The target was a DUF4194 domain-containing protein from Gammaproteobacteria.

Target sequence: MLTETIEQQLEKENMSLSEFQELLIRLLNYSILCRSESQIEQQLYDRYLRISSLVNEYLQMIDVRVFHEPRFEYIRLYPPSSQVPGMEEATQTAFSGSLRSRLSQQEVALILVLRLQYDKALREAQVDDQGYATESFEAISIAMKNIIGRTLPEKPGERRQLFNRCKKLRLIEYRNEDDVLKSESWLKIHPMIVSFVNDEALQALESPAEQSAARENPDLLEAISSSNDEAE

Starting minibinder sequence: GSEALRYLVGKVLGHGWMLNFLEQYFEDADNAEEVQRLIEQLRHKKLSDENLARLVDSWLHAESEEDFERFRELMEEVIGQ

All structures and binding effects described here were predicted by computation, and none was measured.

In the first trial, H15Q made computed binding go up. Neither the binder's original His15, in helix 2, nor the new glutamine kept a stable contact with the target. The binder settled into a different position, but the contacts did not explain the gain. This variant became the best design so far.

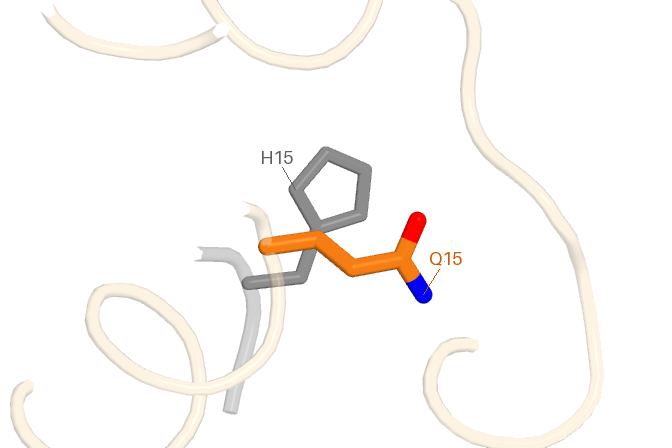
H15Q, with the old side chain gray and the new one orange; target residues, blue in the close-ups, are too distant to appear here. These views use one predicted model apiece and draw its polar contacts as dashes; the text counts only contacts that most of the models share.

Q24V, made on that design, was predicted to leave binding about the same. Gln24, in binder helix 2, had only grazed the target's loop residues Ser101 and Arg102. With the binder shifted, valine rested against target Arg100 and Arg102 and formed a backbone hydrogen bond with the latter. Closer contact brought no clear advantage, so glutamine stayed.

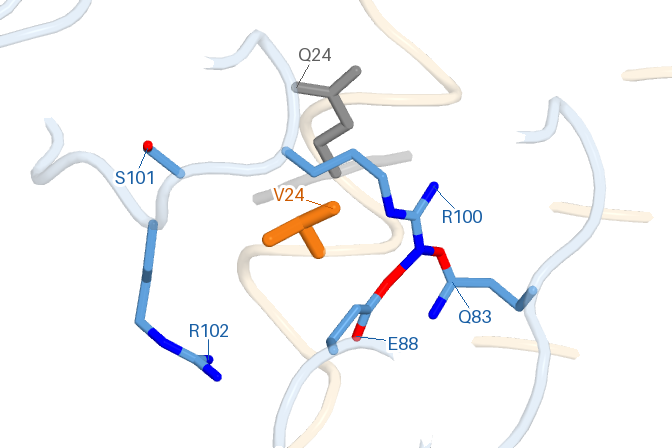
Q24V beside target Arg100, Ser101 and Arg102.

At the same position, Q24R was predicted to diminish binding. The arginine only brushed target Arg100 and Arg102, the binder moved, and its Trp17 lost a hydrogen bond to the backbone of target Phe196. Bringing a long, positively charged side chain near the target's arginines may have been unfavorable.

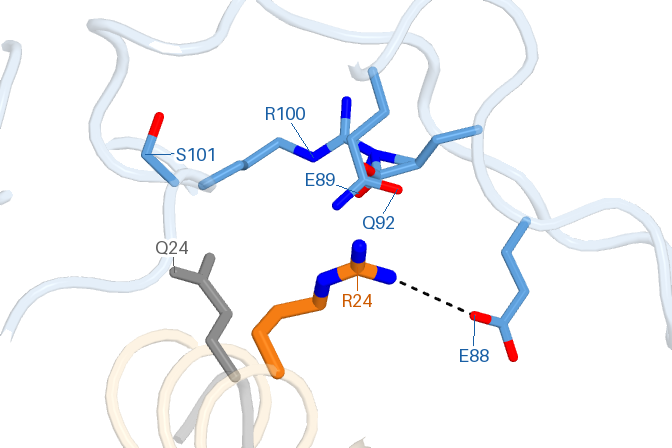
Q24R with target Glu88, Glu89, Gln92, Arg100 and Ser101.

The next trial, Y25S, gave a predicted loss. Tyr25, also in binder helix 2, had both lain against target Gln105 and hydrogen-bonded to it. Serine made no lasting contact, and in the altered pose binder His61 no longer leaned on target Ile148. Serine retains a hydroxyl group, but it probably lacked the reach and surface that the tyrosine ring supplied.

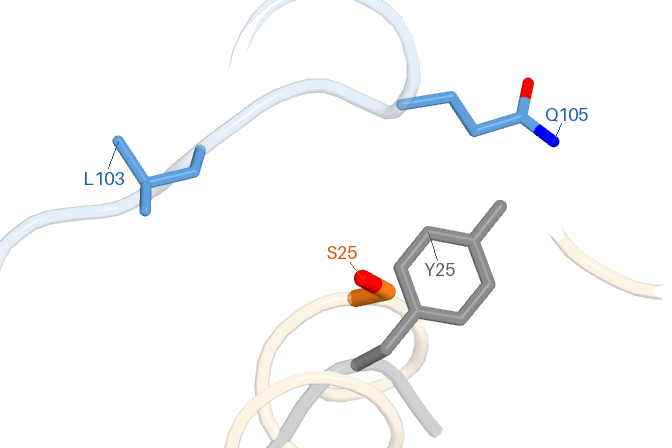
Y25S near target Leu103 and Gln105.

With Y25R, computed binding went down sharply. The variant could not be placed reliably on the target, so there were no trustworthy new contacts to examine. Arginine has length and can donate hydrogen bonds, but a flexible, charged chain was apparently a poor substitute for a rigid ring against target Gln105.

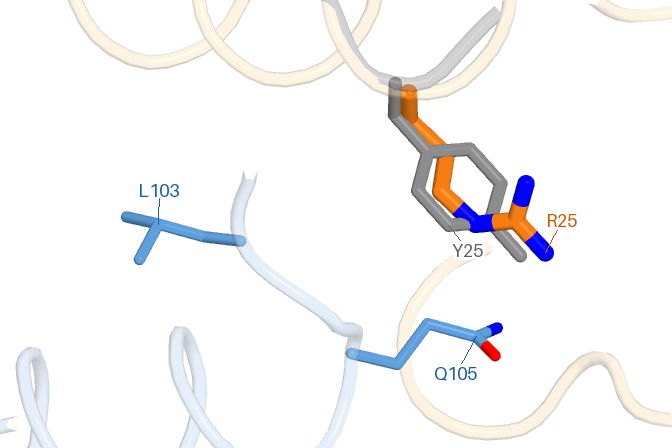
Y25R laid onto the earlier design's pose, with target Leu103 and Gln105.

L60S, in binder helix 4, was predicted to be very harmful. Leu60 had nestled among target Gln105, Val108, Ala109 and Ile148, with a backbone hydrogen bond to Arg150. The serine variant had no dependable bound arrangement. A small polar side chain would presumably leave this mostly hydrophobic patch poorly covered.

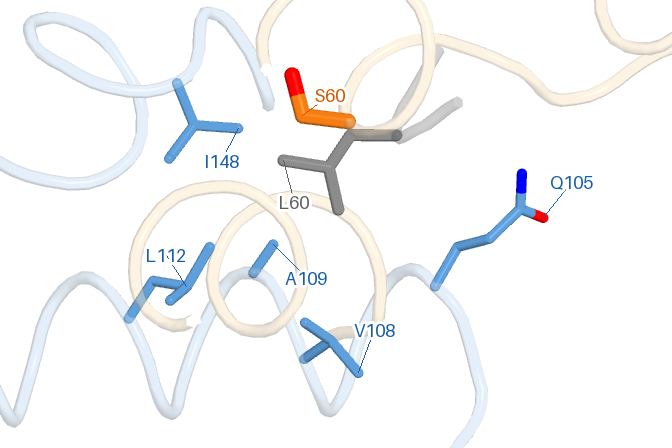
L60S overlaid on the earlier design's pose, among target Gln105, Val108, Ala109, Leu112 and Ile148.

The replacement L60R brought a large predicted loss, and how the variant would sit on the target was uncertain. Arginine offers far more bulk than serine, so size alone did not stand in for the binder's leucine. A likely difficulty was the cost of taking a charged group out of water and setting it beside target Val108, Ala109 and Ile148.

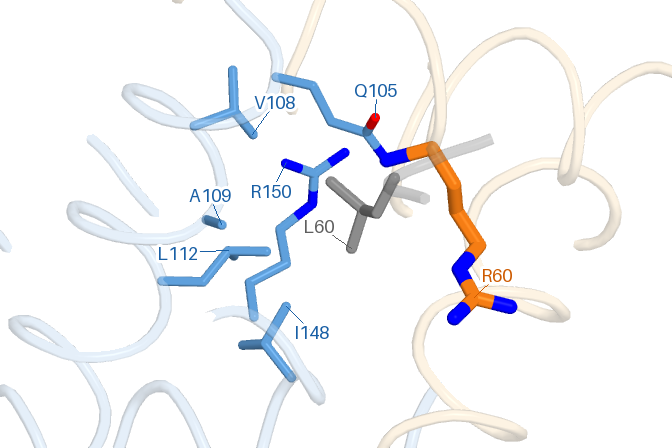
L60R with target Gln105, Val108, Ala109, Leu112, Ile148 and Arg150.

Back in binder helix 2, Y25M was predicted to diminish binding greatly. No reliable complex emerged to show what replaced the tyrosine's contacts with target Gln105. Methionine is hydrophobic but has neither a ring nor a hydroxyl. Together with the serine and arginine results, this suggested that the site favored tyrosine's combination of a flat surface and a well-placed hydrogen-bonding group.

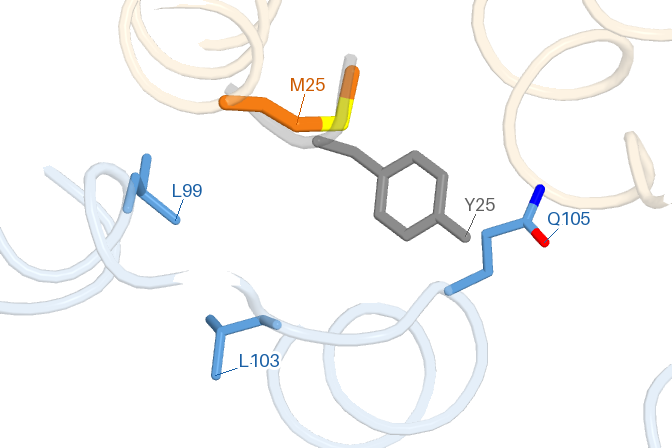
Y25M alongside target Leu99, Leu103 and Gln105.

Computed binding fell steeply with W59Q. Trp59, in binder helix 4, had pressed against target Gln105 and Val108 and made a backbone hydrogen bond to Gln105. The glutamine variant's placement was unresolved. Glutamine could in principle make the same backbone bond, so the missing aromatic surface was the more plausible cause.

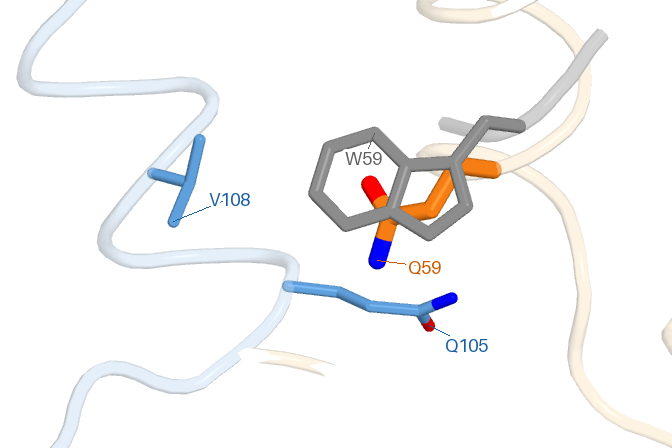
W59Q next to target Gln105 and Val108.

Q24W was predicted to be harmful. Where the binder's glutamine had hardly reached the target, tryptophan lay against Arg100, Leu103 and Phe196, and the pose changed. Binder Leu8 gained contact with target Ile147, Val12 with target Asp119, and Leu13 with target Arg115. Meanwhile, binder Ala4 parted from target Ile147, Leu8 from target Leu112, and Leu13 from target Val197. The bulky ring may have made its own contacts at the expense of a better fit elsewhere.

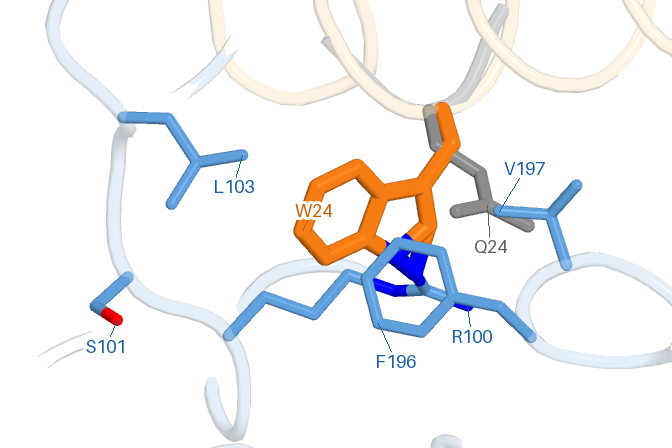
Q24W with the old binder laid onto the new pose, showing target Arg100, Ser101, Leu103, Phe196 and Val197.

L60E sent computed binding far down and left no credible pose. A negative charge served no better than a positive one in place of the binder's leucine, even with target Arg150 nearby. That arginine had bonded through the backbone, so it was no evidence that the site suited an acidic side chain.

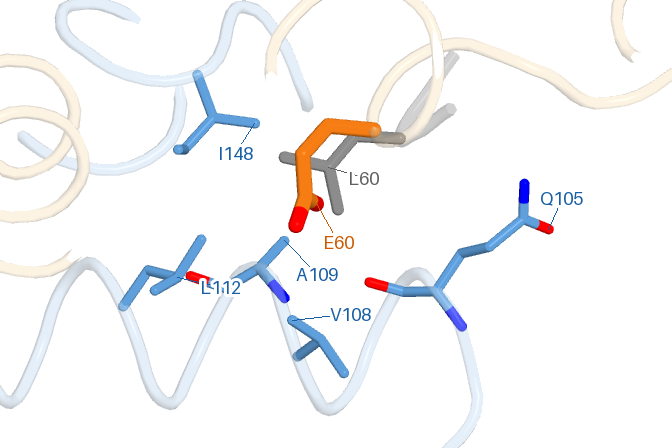
L60E placed on the earlier design's pose, with target Gln105, Val108, Ala109, Leu112 and Ile148.

For W59H, the result was a predicted loss, though a milder one than with glutamine. Binder His59 kept both the backbone hydrogen bond and the close contact with target Gln105, but no longer reached Val108. The binder also shifted, and its Trp17 lost the hydrogen bond to the backbone of target Phe196. A smaller aromatic ring seemed to do only part of tryptophan's job.

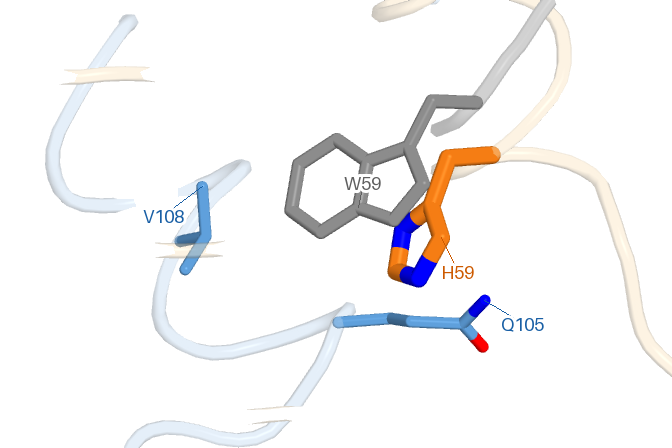
W59H beside target Gln105 and Val108.

L60K was predicted to diminish binding severely, with no bound position that could be trusted. Lysine has a hydrocarbon stem, but its charged tip probably suited the patch around target Val108, Ala109 and Ile148 as poorly as the other polar replacements had. The best design so far still carried only H15Q.

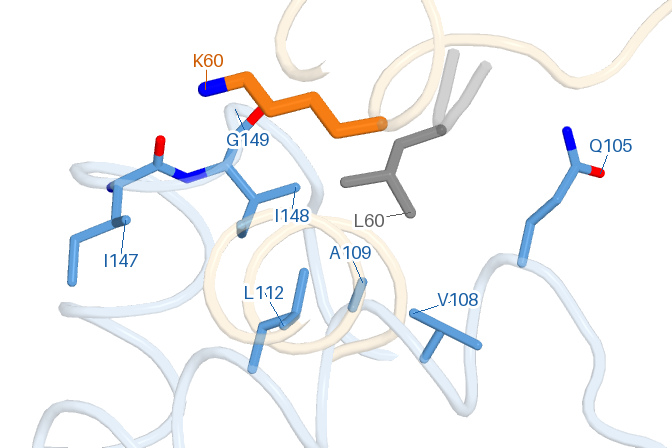
L60K superimposed on the earlier design's pose, with target residues including Gln105, Val108, Ala109, Leu112 and Ile148.

In binder helix 1, Y7Q was predicted to boost binding. In the best design so far, Tyr7 had only skimmed target Leu116, Asp119 and Arg123, and glutamine made no persistent contact at all. However, the binder repositioned: its Gly14 gained a backbone-to-backbone hydrogen bond with target Val197, and its Gly16 a backbone hydrogen bond to target Asp199. Removing a large, loosely engaged ring may have let this stretch settle closer. The replacement was carried forward with H15Q.

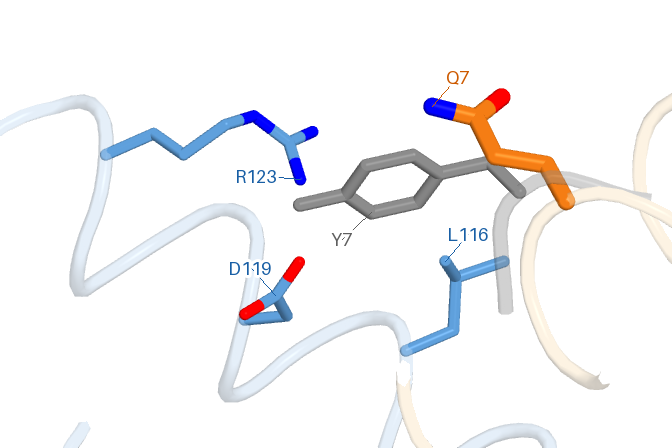
Y7Q near target Leu116, Asp119 and Arg123.

Adding W17V gave a predicted gain. Trp17, in binder helix 2, had rested on target Phe196 and Val197, and valine kept the Val197 contact along with the backbone hydrogen bond to target Asp199. Elsewhere, binder Val12 now met target Leu116, Phe21 met target Phe196, and Tyr25 met target Ser104. The compact hydrophobic side chain may have allowed a snugger fit across the interface. It joined the best design so far.

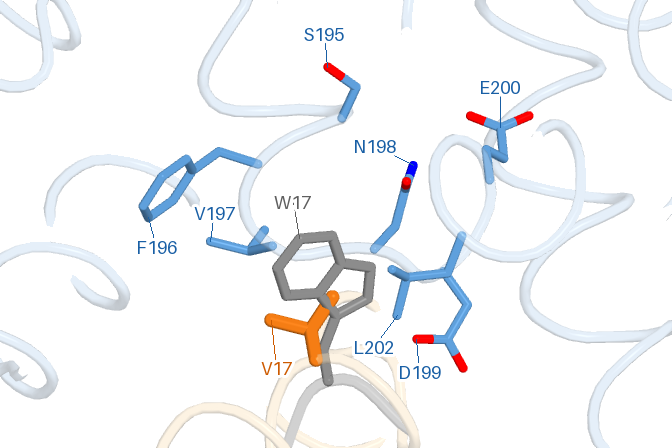
W17V with the target segment from Ser195 to Glu200, and target Leu202.

F68Y, in binder helix 5, was predicted to be harmless, with no clear benefit. Phe68 had made only glancing contact with target Gln105, whereas tyrosine hydrogen-bonded to it. Polar groups give up bonds to water when they pair, which may explain why the new bond changed so little. Phenylalanine was retained.

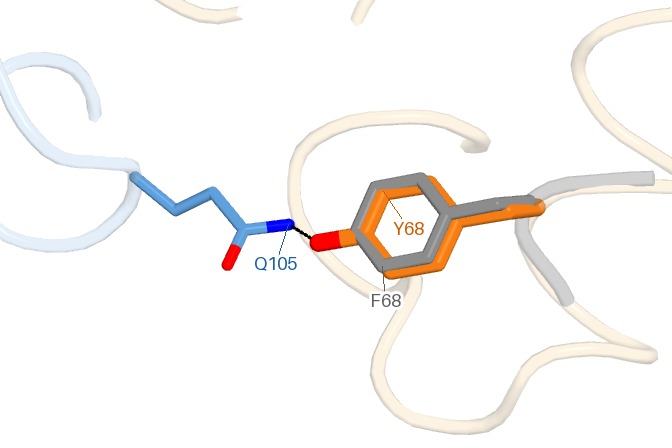
F68Y next to target Gln105.

The best design overall was Y7Q/H15Q/W17V, with a confidently modelled interface and predicted binding far better than that of the start.

Final sequence: GSEALRQLVGKVLGQGVMLNFLEQYFEDADNAEEVQRLIEQLRHKKLSDENLARLVDSWLHAESEEDFERFRELMEEVIGQ

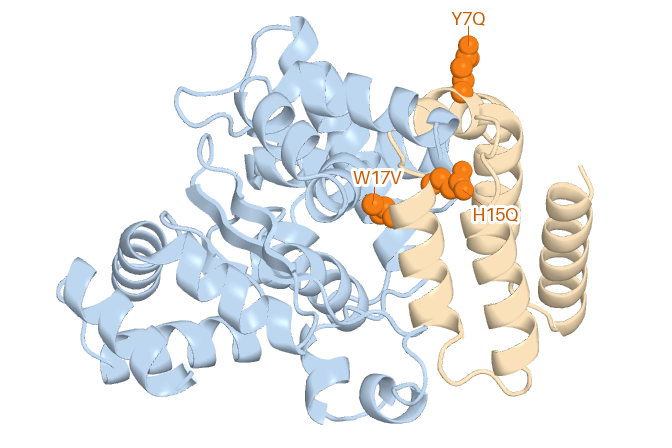
The whole final complex, with the target pale blue, the binder pale orange and the side chains that differ from the start as orange spheres.

Taken together, the predictions favored a binder anchored around target Gln105 and Val108. On the binder, that meant hydrophobic Leu60 against target Val108 and Ala109, the broad aromatic ring of Trp59 across Gln105 and Val108, and Tyr25 offering Gln105 both a ring and a hydrogen bond. Nonpolar binder residues extended the final interface, with Leu5, Leu8 and Val12 covering the area of target Leu116 and Ile147, and Phe21 meeting target Leu103, Val108 and Phe196.

Near target Val197 and Asp199, the predictions favored backbone hydrogen bonds from binder residues 14 to 17 and a compact valine at position 17. They also preferred glutamine to the original rings at binder positions 7 and 15. They argued against serine or a charged residue at position 60, smaller or non-aromatic substitutes at positions 25 and 59, and large side chains such as arginine or tryptophan at position 24. An added contact did not by itself improve predicted binding, so each replacement was best judged by how the whole binder sat on the target.